# Mutating a minibinder against a bacterial nuclear transport factor 2 family protein

Target, a bacterial nuclear transport factor 2 family protein: MTEGKEETIKRYFSAWIHKGSDALNDLFEGDIFYSECYGPEYHGLSQVKRWFSEWNERGTVIQWDIKRMIHENEDYVVEWFFKCLYDGNLEAFDGVSWITFGLHGKIIEVKEFQSKSEHHHPYDVHTID

Starting binder, 63 residues: GPSPRELAKLQEFYQDLEFILERREQWYAAAVANGDSEARIERLREHIEQAKRLMAETLEKMQ

Predicted starting complex, target first:
């Protein structure tokens, strides 16, 4: 099976881009735990799907780009960039998802962490002079 | 008038809104073709109008 856990993660990110909530049934365990970077936490696939629907009533994802992915055993850490329109406002930030796979190759836990997407360099990155 | 940095941000936002409008129009057309509920079709219509309103406001700020 070449589609593995990395493909499952990519399909999950794509589901947000395309508002494809039905895809979540194939990607998540029924007893998934989801801790989103905004603060709310969801218990079980039914709550995650409700959140997905309600979020998309107020927002539209523009980008959710995977920058880097590493893993050890069943744990994946995914670095990404996120941009959306929510309640008429543009929001953008960098983030990391810590994704744990359960039995049957489905996601059983997601923890999201965010940081600013705009960065600056308070010190010179080139010290030649 | 906006500064060069402010203008660049407004131009990027306008491009984001163009992308969003195109996607919302596609979802609206699909919802109509699929016979989705009247409530869903109306929400999609409202989302299209939101994007158009934001685009007009953004153009004004670029002046």
């Amino acid at each position: 099976m070449t589609e593995g856990k990395e493909e499952t993660i990519k399909r999950y990110f794509s589901a947000w881009i395309h508002k494809g909530s039905d895809a979540l049934n194939d990607l998540f365990e029924g007893d998934i735990f989801y801790s989103e970077c905004y603060g709310p936490e969801y218990h079980g696939l039914s709550q995650v799907k409700r959140w997905f629907s309600e979020w998309n009533e107020r927002g539209t994802v523009i980008q959710w780009d995977i920058k880097r992915m590493i893993h050890e055993n069943e744990d994946y850490v995914v670095e990404w960039f996120f941009k959306c329109l929510y309640d008429g406002n543009l929001e953008a930030f960098d983030g990391v998802s810590w994704i744990t796979f359960g039995l049957h190759g489905k996601i059983i836990e997601v923890k999201e962490f965010q940081s600013k997407s705009e960065h600056h360099h308070p010190y010179d990155v080139h010290t030649i002079d | 008038g906006p500064s060069p940095r402010e203008l660049a941000k407004l131009q990027e936002f306008y491009q984001d809104l163009e992308f969003i409008l195109e996607r919302r129009e596609q979802w609206y057309a699909a919802a109509v073709a699929n016979g989705d509920s009247e409530a869903r079709i109306e929400r999609l219509r409202e989302h299209i109008e939101q994007a158009k309103r934001l685009m007009a406001e953004t153009l004004e700020k670029m002046q």

Two binder helices face a site made of the target's helical residues Ile17, His18 and Asn56 to Arg58, strand residues Gly59 to Ile62, Lys83, Leu85 and Leu90, and loop residues Lys19, Asp87, Gly88 and Glu118. Every structure and binding effect described here is computed, not measured.

All mutations are in the binder, and target residues are marked as such. Each mutant is made from, and compared with, the running best, initially the starting binder.

## Contacts along both helices

What does p.Leu54Ala do in helix 2?

Prediction: The mutant is expected to be a much weaker binder. Leu54 rests against target Leu85 and Gly88, whereas the alanine version cannot be placed reliably on the target. A methyl group is probably too short to cover this nonpolar patch.

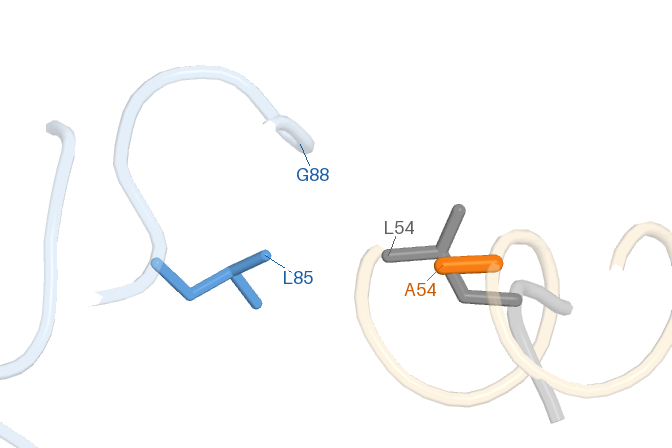
The p.Leu54Ala mutation beside target Leu85 and Gly88, with the old side chain gray, the new one orange and target residues blue. Only one of the repeated predictions is pictured each time, with dashes for its possible hydrogen bonds; the discussion ignores those that don't recur across predictions.

How does p.Pro4Ala + p.Trp27Arg + p.Arg43Glu fare?

Prediction: Predicted binding is far weaker, and no dependable complex emerges. Pro4 has no lasting contact, but Trp27 lies against target His18, Lys19 and Thr60, and Arg43 forms a salt bridge with target Glu57. Each new charge could face a like charge, though the mutations' separate effects are unknown.

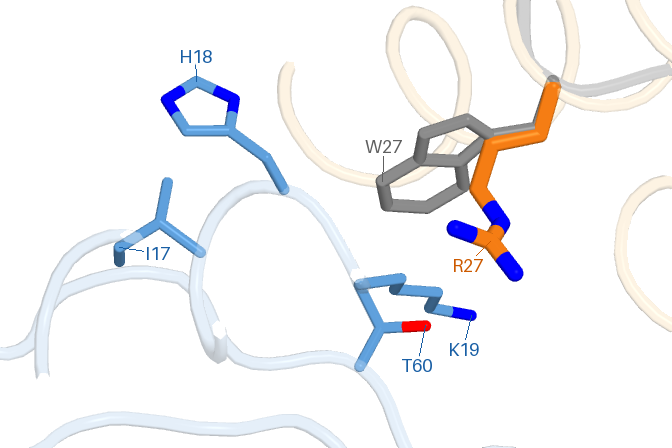
The p.Trp27Arg mutation, overlaid on the earlier pose, with target Ile17, His18, Lys19 and Thr60.

What follows from p.Glu12Asp + p.Phe19Leu + p.Arg24Gln?

Prediction: The combination is predicted to impair binding. Asp12 loses glutamate's salt bridge to target Lys83, Leu19 only grazes target Ile62 where phenylalanine packed, and Gln24 gives up the hydrogen bond to target Thr60. Binder Arg23 also moves its backbone hydrogen bond from target Ile17 to Val61. All the replacements are smaller, so lost reach is a plausible cause.

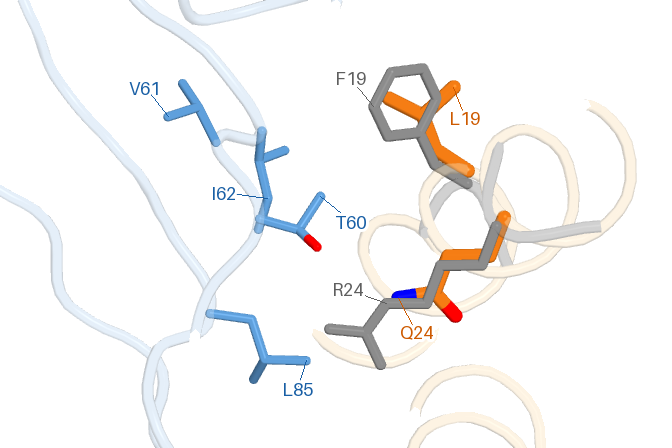
The p.Arg24Gln and p.Phe19Leu mutations near target Thr60, Val61, Ile62 and Leu85.

What about p.Lys9Glu + p.Glu12Arg + p.Leu59Glu?

Prediction: This set is predicted to be harmful. The charge reversals remove the salt bridges from Lys9 to target Glu118 and from Glu12 to target Lys83, which may explain the decline despite a new hydrogen bond from binder Arg23 to the backbone of target Val61. Position 59 makes no lasting contact either way.

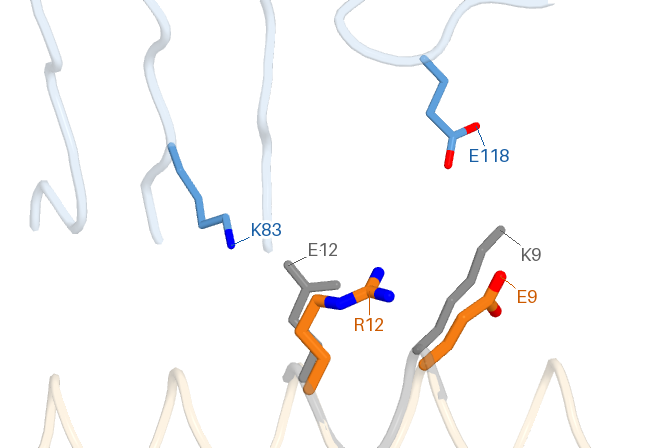
The p.Glu12Arg and p.Lys9Glu mutations with target Lys83 and Glu118.

## Around target Ile62, Leu85 and Leu90

What happens with p.Phe13Asn in helix 1?

Prediction: The mutant is expected to be a stronger binder and becomes the running best. Phe13 packs against target Leu85 and Leu90, and Asn13 keeps only the latter. However, binder Asp16 now reaches target Leu90, and binder Leu17 reaches target Leu85. Removing the bulky ring may let these neighbours settle closer.

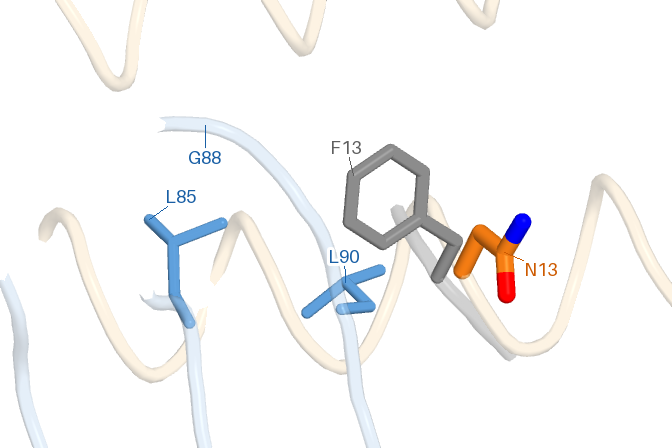
The p.Phe13Asn mutation beside target Leu85, Gly88 and Leu90.

How does p.Arg23Glu + p.Arg24Val + p.Leu54Ile compare?

Prediction: It is predicted to impair binding severely. Glu23 loses arginine's hydrogen bond to the backbone of target Ile17, and Val24 cannot hydrogen-bond to target Thr60. Ile54 keeps target Gly88 but trades Leu85 for Leu90. The binder shifts, and new links from Asn13 to target Lys83 and Arg40 to target Glu57 apparently do not compensate. No single mutation can be blamed.

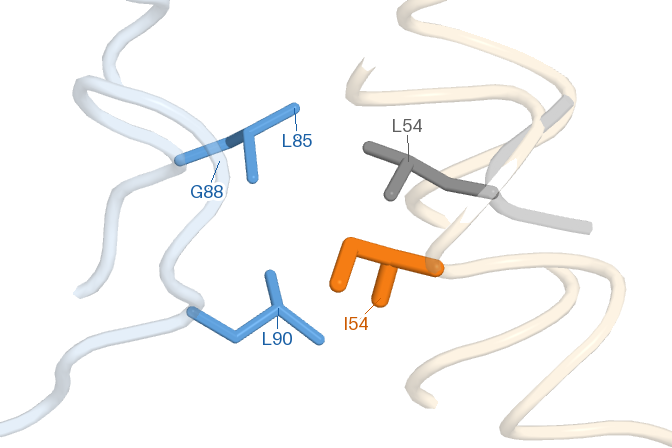
The p.Leu54Ile mutation with target Leu85, Gly88 and Leu90.

What is the effect of p.Asp16Tyr?

Prediction: Predicted binding is much weaker, with no trustworthy placement on the target. Asp16 fits among target Ile62, Lys83 and Leu90 and pairs with the lysine's charge. Tyrosine is neutral and probably too large for that space.

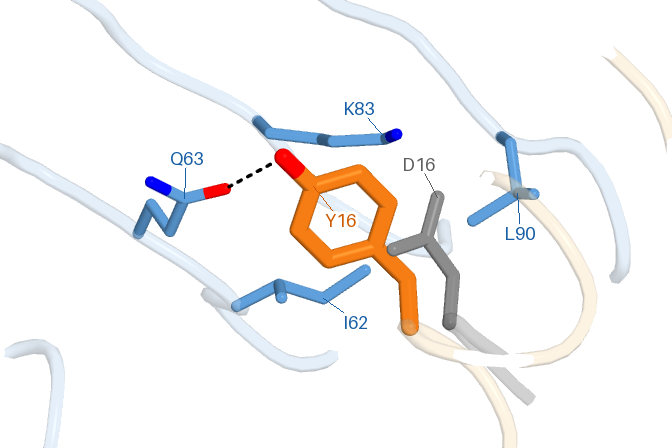
The p.Asp16Tyr mutation among target Ile62, Gln63, Lys83 and Leu90.

And p.Ile20Val, one turn further along?

Prediction: This mutation is predicted to improve binding and is carried forward. Valine keeps isoleucine's contacts with target Thr60, Ile62 and Leu85, while binder Leu17 gains target Leu90. Trimming one carbon may allow a snugger fit without sacrificing nonpolar character.

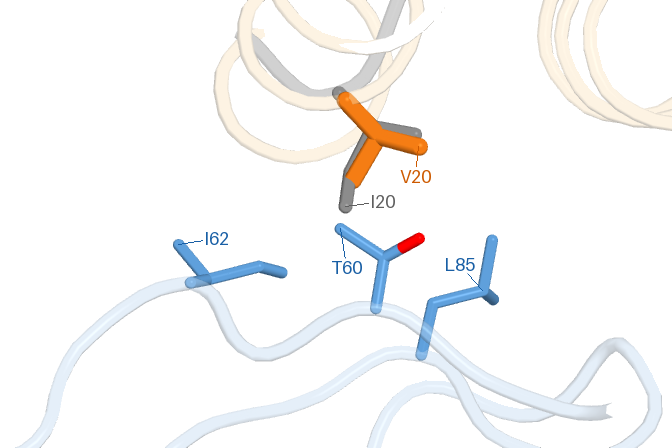
The p.Ile20Val mutation against target Thr60, Ile62 and Leu85.

## From target Lys19 and Glu57 to the Asp87 loop

What does p.Trp27Arg do alone?

Prediction: The mutant is expected to be a weaker binder. Arg27 hydrogen-bonds to the backbone of target Asn56, and binder Arg40 gains a salt bridge to target Glu57. Yet tryptophan's packing on target His18 and Thr60 is gone, and a positive charge now lies against target Lys19. The broad, neutral ring seems better suited here.

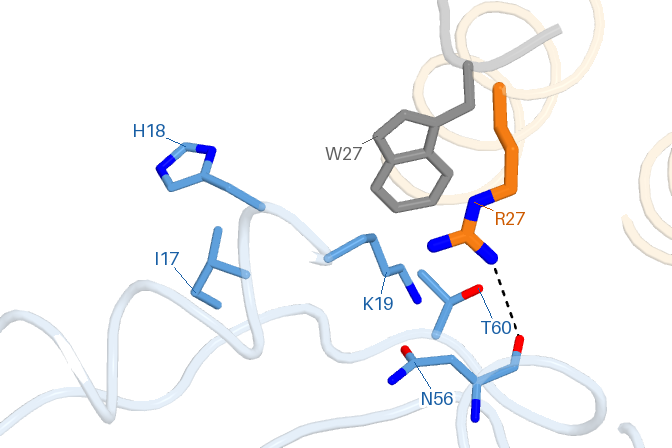
The p.Trp27Arg mutation near target His18, Lys19, Asn56 and Thr60.

How does p.Gln50Glu fare in helix 2?

Prediction: It is predicted to be harmless but brings no gain, so it is not kept. Both side chains merely brush target Leu85, Asp87 and Gly88, perhaps too lightly for charge to matter. Binder Asp16 loses its contact with target Ile62 at no evident cost.

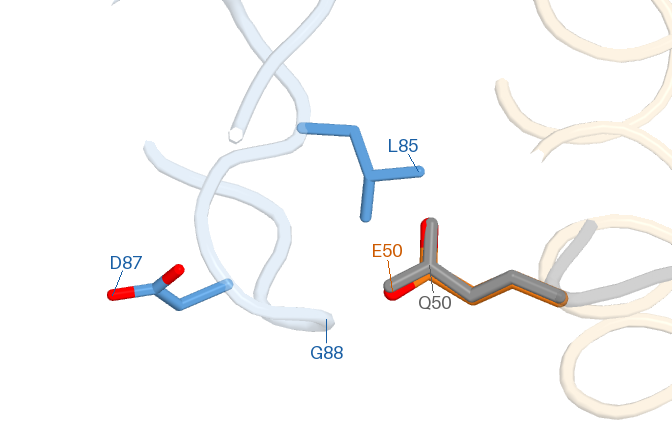
The p.Gln50Glu mutation beside target Leu85, Asp87 and Gly88.

What comes of p.Trp27Arg + p.Glu42Asp + p.Arg43Asn?

Prediction: Predicted binding is far weaker. Arg27 again replaces broad packing with a like charge beside target Lys19. Asn43 scarcely reaches target Glu57, arginine's salt-bridge partner, and binder His47 stops packing against it. Position 42 stays off the interface. Loosening these neighbouring regions together may compound the damage.

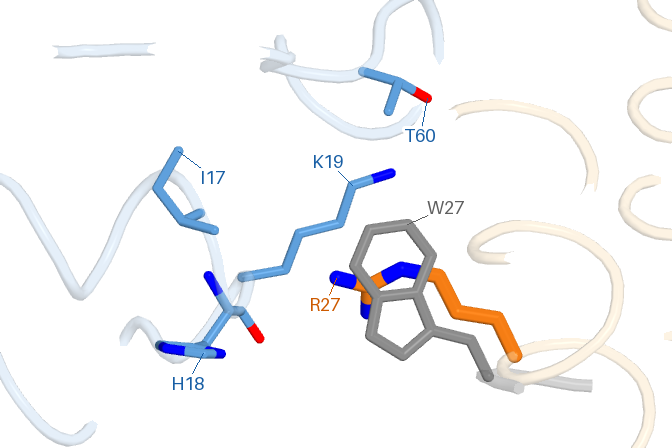
The p.Trp27Arg mutation with target Ile17, His18, Lys19 and Thr60.

What of p.Trp27Arg + p.Arg43Asn + p.Glu46Arg?

Prediction: This combination is predicted to be very harmful. Asn43 replaces the salt bridge to target Glu57 with a hydrogen bond, and position 46 has no lasting contact before or after. Arg27 only skims target Thr60, so the missing tryptophan packing likely contributes.

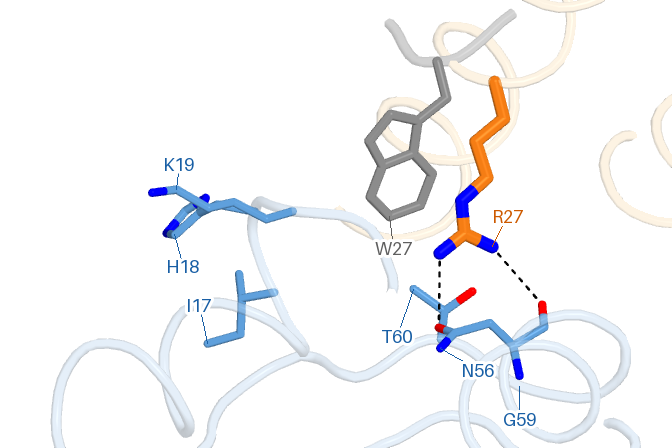
The p.Trp27Arg mutation near target His18, Lys19, Gly59 and Thr60.

What results from p.Phe19Tyr + p.Arg24Glu + p.Arg43Asn?

Prediction: The set is predicted to be helpful, and all three mutations join the running best. Tyr19 keeps a ring against target Ile62. Glu24 preserves the hydrogen bond to target Thr60 and adds a salt bridge to target Lys19. Asn43 trades its predecessor's salt bridge for packing and a backbone hydrogen bond at target Glu57. Binder Arg23 lets go of target Ile17, and binder His47 stops packing on target Glu57. The new charge pair is a plausible benefit, but no mutant isolates it.

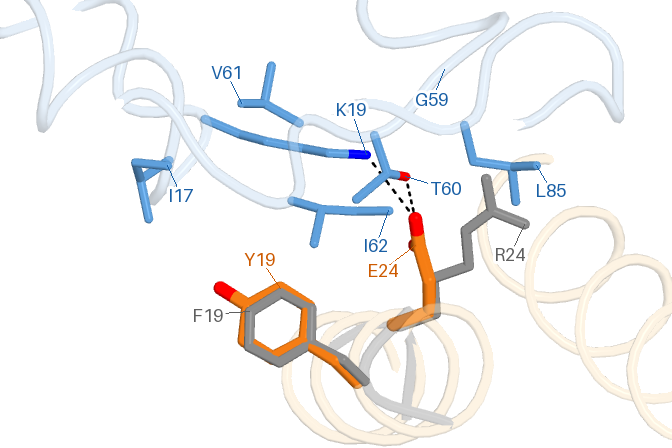
The p.Arg24Glu and p.Phe19Tyr mutations with target Lys19, Thr60 and Ile62.

## Helix 2 and the middle of helix 1

What does p.Leu59Glu do alone?

Prediction: Predicted binding is essentially unchanged, and the running best stands. Neither side chain has a lasting target contact. This suggests that the charge reversals caused the earlier decline with p.Lys9Glu + p.Glu12Arg + p.Leu59Glu.

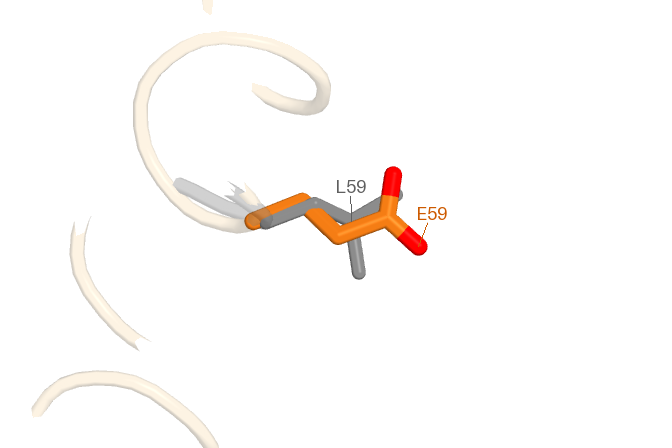
The p.Leu59Glu mutation, with no target residue near enough to draw.

How does p.Trp27Arg + p.Asn43Glu + p.Gln50Phe compare?

Prediction: The mutant is expected to be a far weaker binder. Arg27 gives up tryptophan's broad contact and sits by target Lys19, while Glu43 loses the backbone hydrogen bond and approaches the like-charged target Glu57. Phe50 gains packing on target Gly88, apparently too little to offset the repulsions.

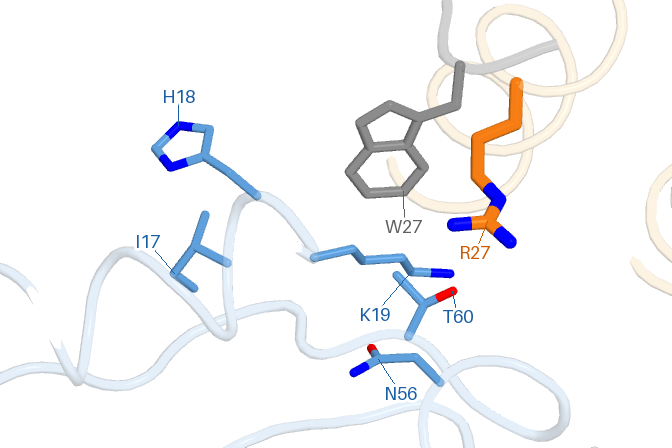
The p.Trp27Arg mutation beside target His18, Lys19, Asn56 and Thr60.

What follows from p.Lys9Arg + p.Glu24Asp + p.Gln50Glu?

Prediction: The set is predicted to be roughly neutral and is not kept. Lys9 by now only grazes target Glu118, and Arg9 has no lasting contact. Position 50 remains peripheral. Asp24 loses both the salt bridge to target Lys19 and the hydrogen bond to target Thr60. The contacts do not explain why this costs so little, which cautions against crediting Glu24 alone for the earlier gain.

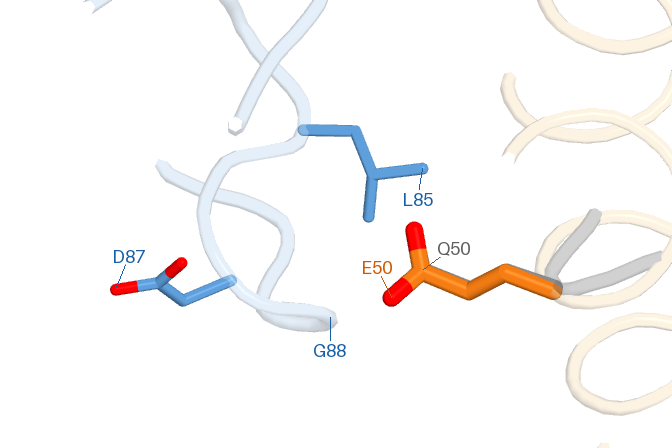
The p.Gln50Glu mutation near target Leu85, Asp87 and Gly88.

What is the effect of p.Asp16Glu?

Prediction: It is predicted to impair binding greatly. Glu16 still pairs with target Lys83 but no longer packs against target Ile62 or Leu90. Binder Glu24 also loses its salt bridge to target Lys19, and binder Arg23 switches from target His18 to Ile17. As with tyrosine, extra size probably spoils a close fit, even though the charge is conserved.

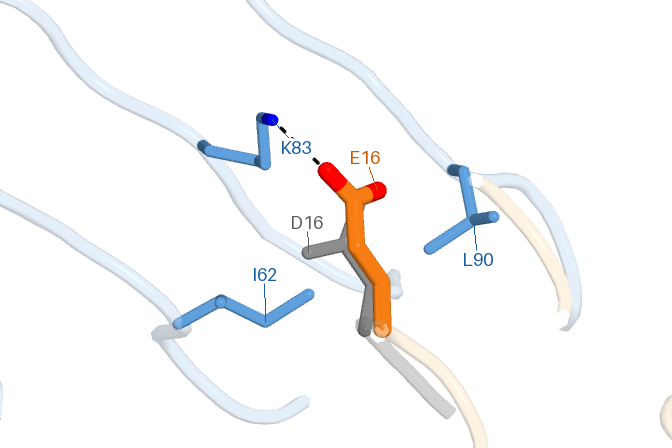
The p.Asp16Glu mutation among target Ile62, Lys83 and Leu90.

What happens with p.Trp27Asn?

Prediction: Predicted binding is much weaker. Asn27 just brushes target Lys19, abandoning target His18 and Thr60, although binder Arg23 regains its hydrogen bond to the backbone of target Ile17. Since asparagine is neutral, lost packing seems sufficient to hurt here without any charge repulsion.

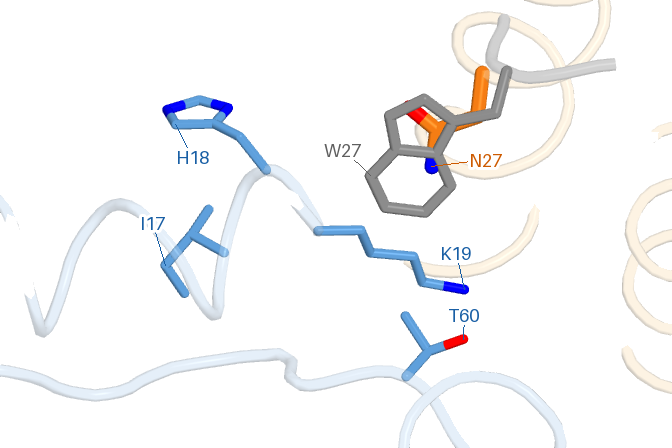
The p.Trp27Asn mutation with target Ile17, His18, Lys19 and Thr60.

How does p.His47Phe fare?

Prediction: This mutation is predicted to be harmful. His47 hydrogen-bonds to the backbone of target Glu57. Phenylalanine packs against target Glu57 and Arg58 but lacks a polar ring atom, so the hydrogen bond is probably worth more than the added packing.

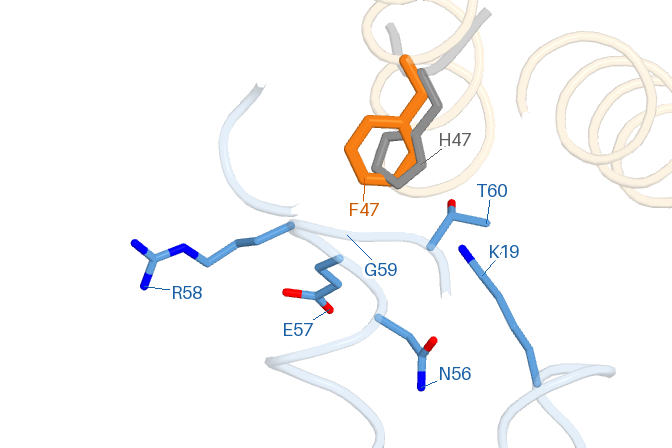
The p.His47Phe mutation near target Asn56, Glu57, Arg58 and Gly59.

## The assembled interface

The best design carries p.Phe13Asn + p.Phe19Tyr + p.Ile20Val + p.Arg24Glu + p.Arg43Asn. It is expected to be a much stronger binder than the starting design, and its interface is modelled with confidence.

Final binder: GPSPRELAKLQENYQDLEYVLEREEQWYAAAVANGDSEARIENLREHIEQAKRLMAETLEKMQ

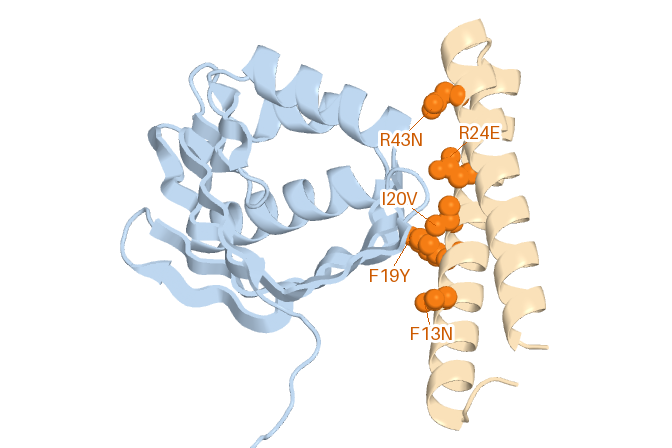
The whole final complex, with the target pale blue, the binder pale orange and side chains that differ from the start as orange spheres.

The predictions favor a close fit over target Thr60, Ile62, Leu85 and Leu90, with compact Asn13 and Val20 on the binder, supported by Leu17 and Leu54. Binder position 16 favors short, acidic aspartate beside target Lys83, and position 27 favors tryptophan's broad ring across target His18, Lys19 and Thr60. His47 supplies a hydrogen bond to the backbone of target Glu57.

Support is less direct for binder Glu12, Tyr19, Arg23, Glu24 and Asn43, because those positions change only in combinations. Binder positions 50 and 59 tolerate glutamate. The predictions argue against enlarging Asp16, shrinking Leu54 to alanine, replacing Trp27 with a polar side chain, removing the hydrogen bond at His47, or placing like charges beside target Lys19 and Glu57.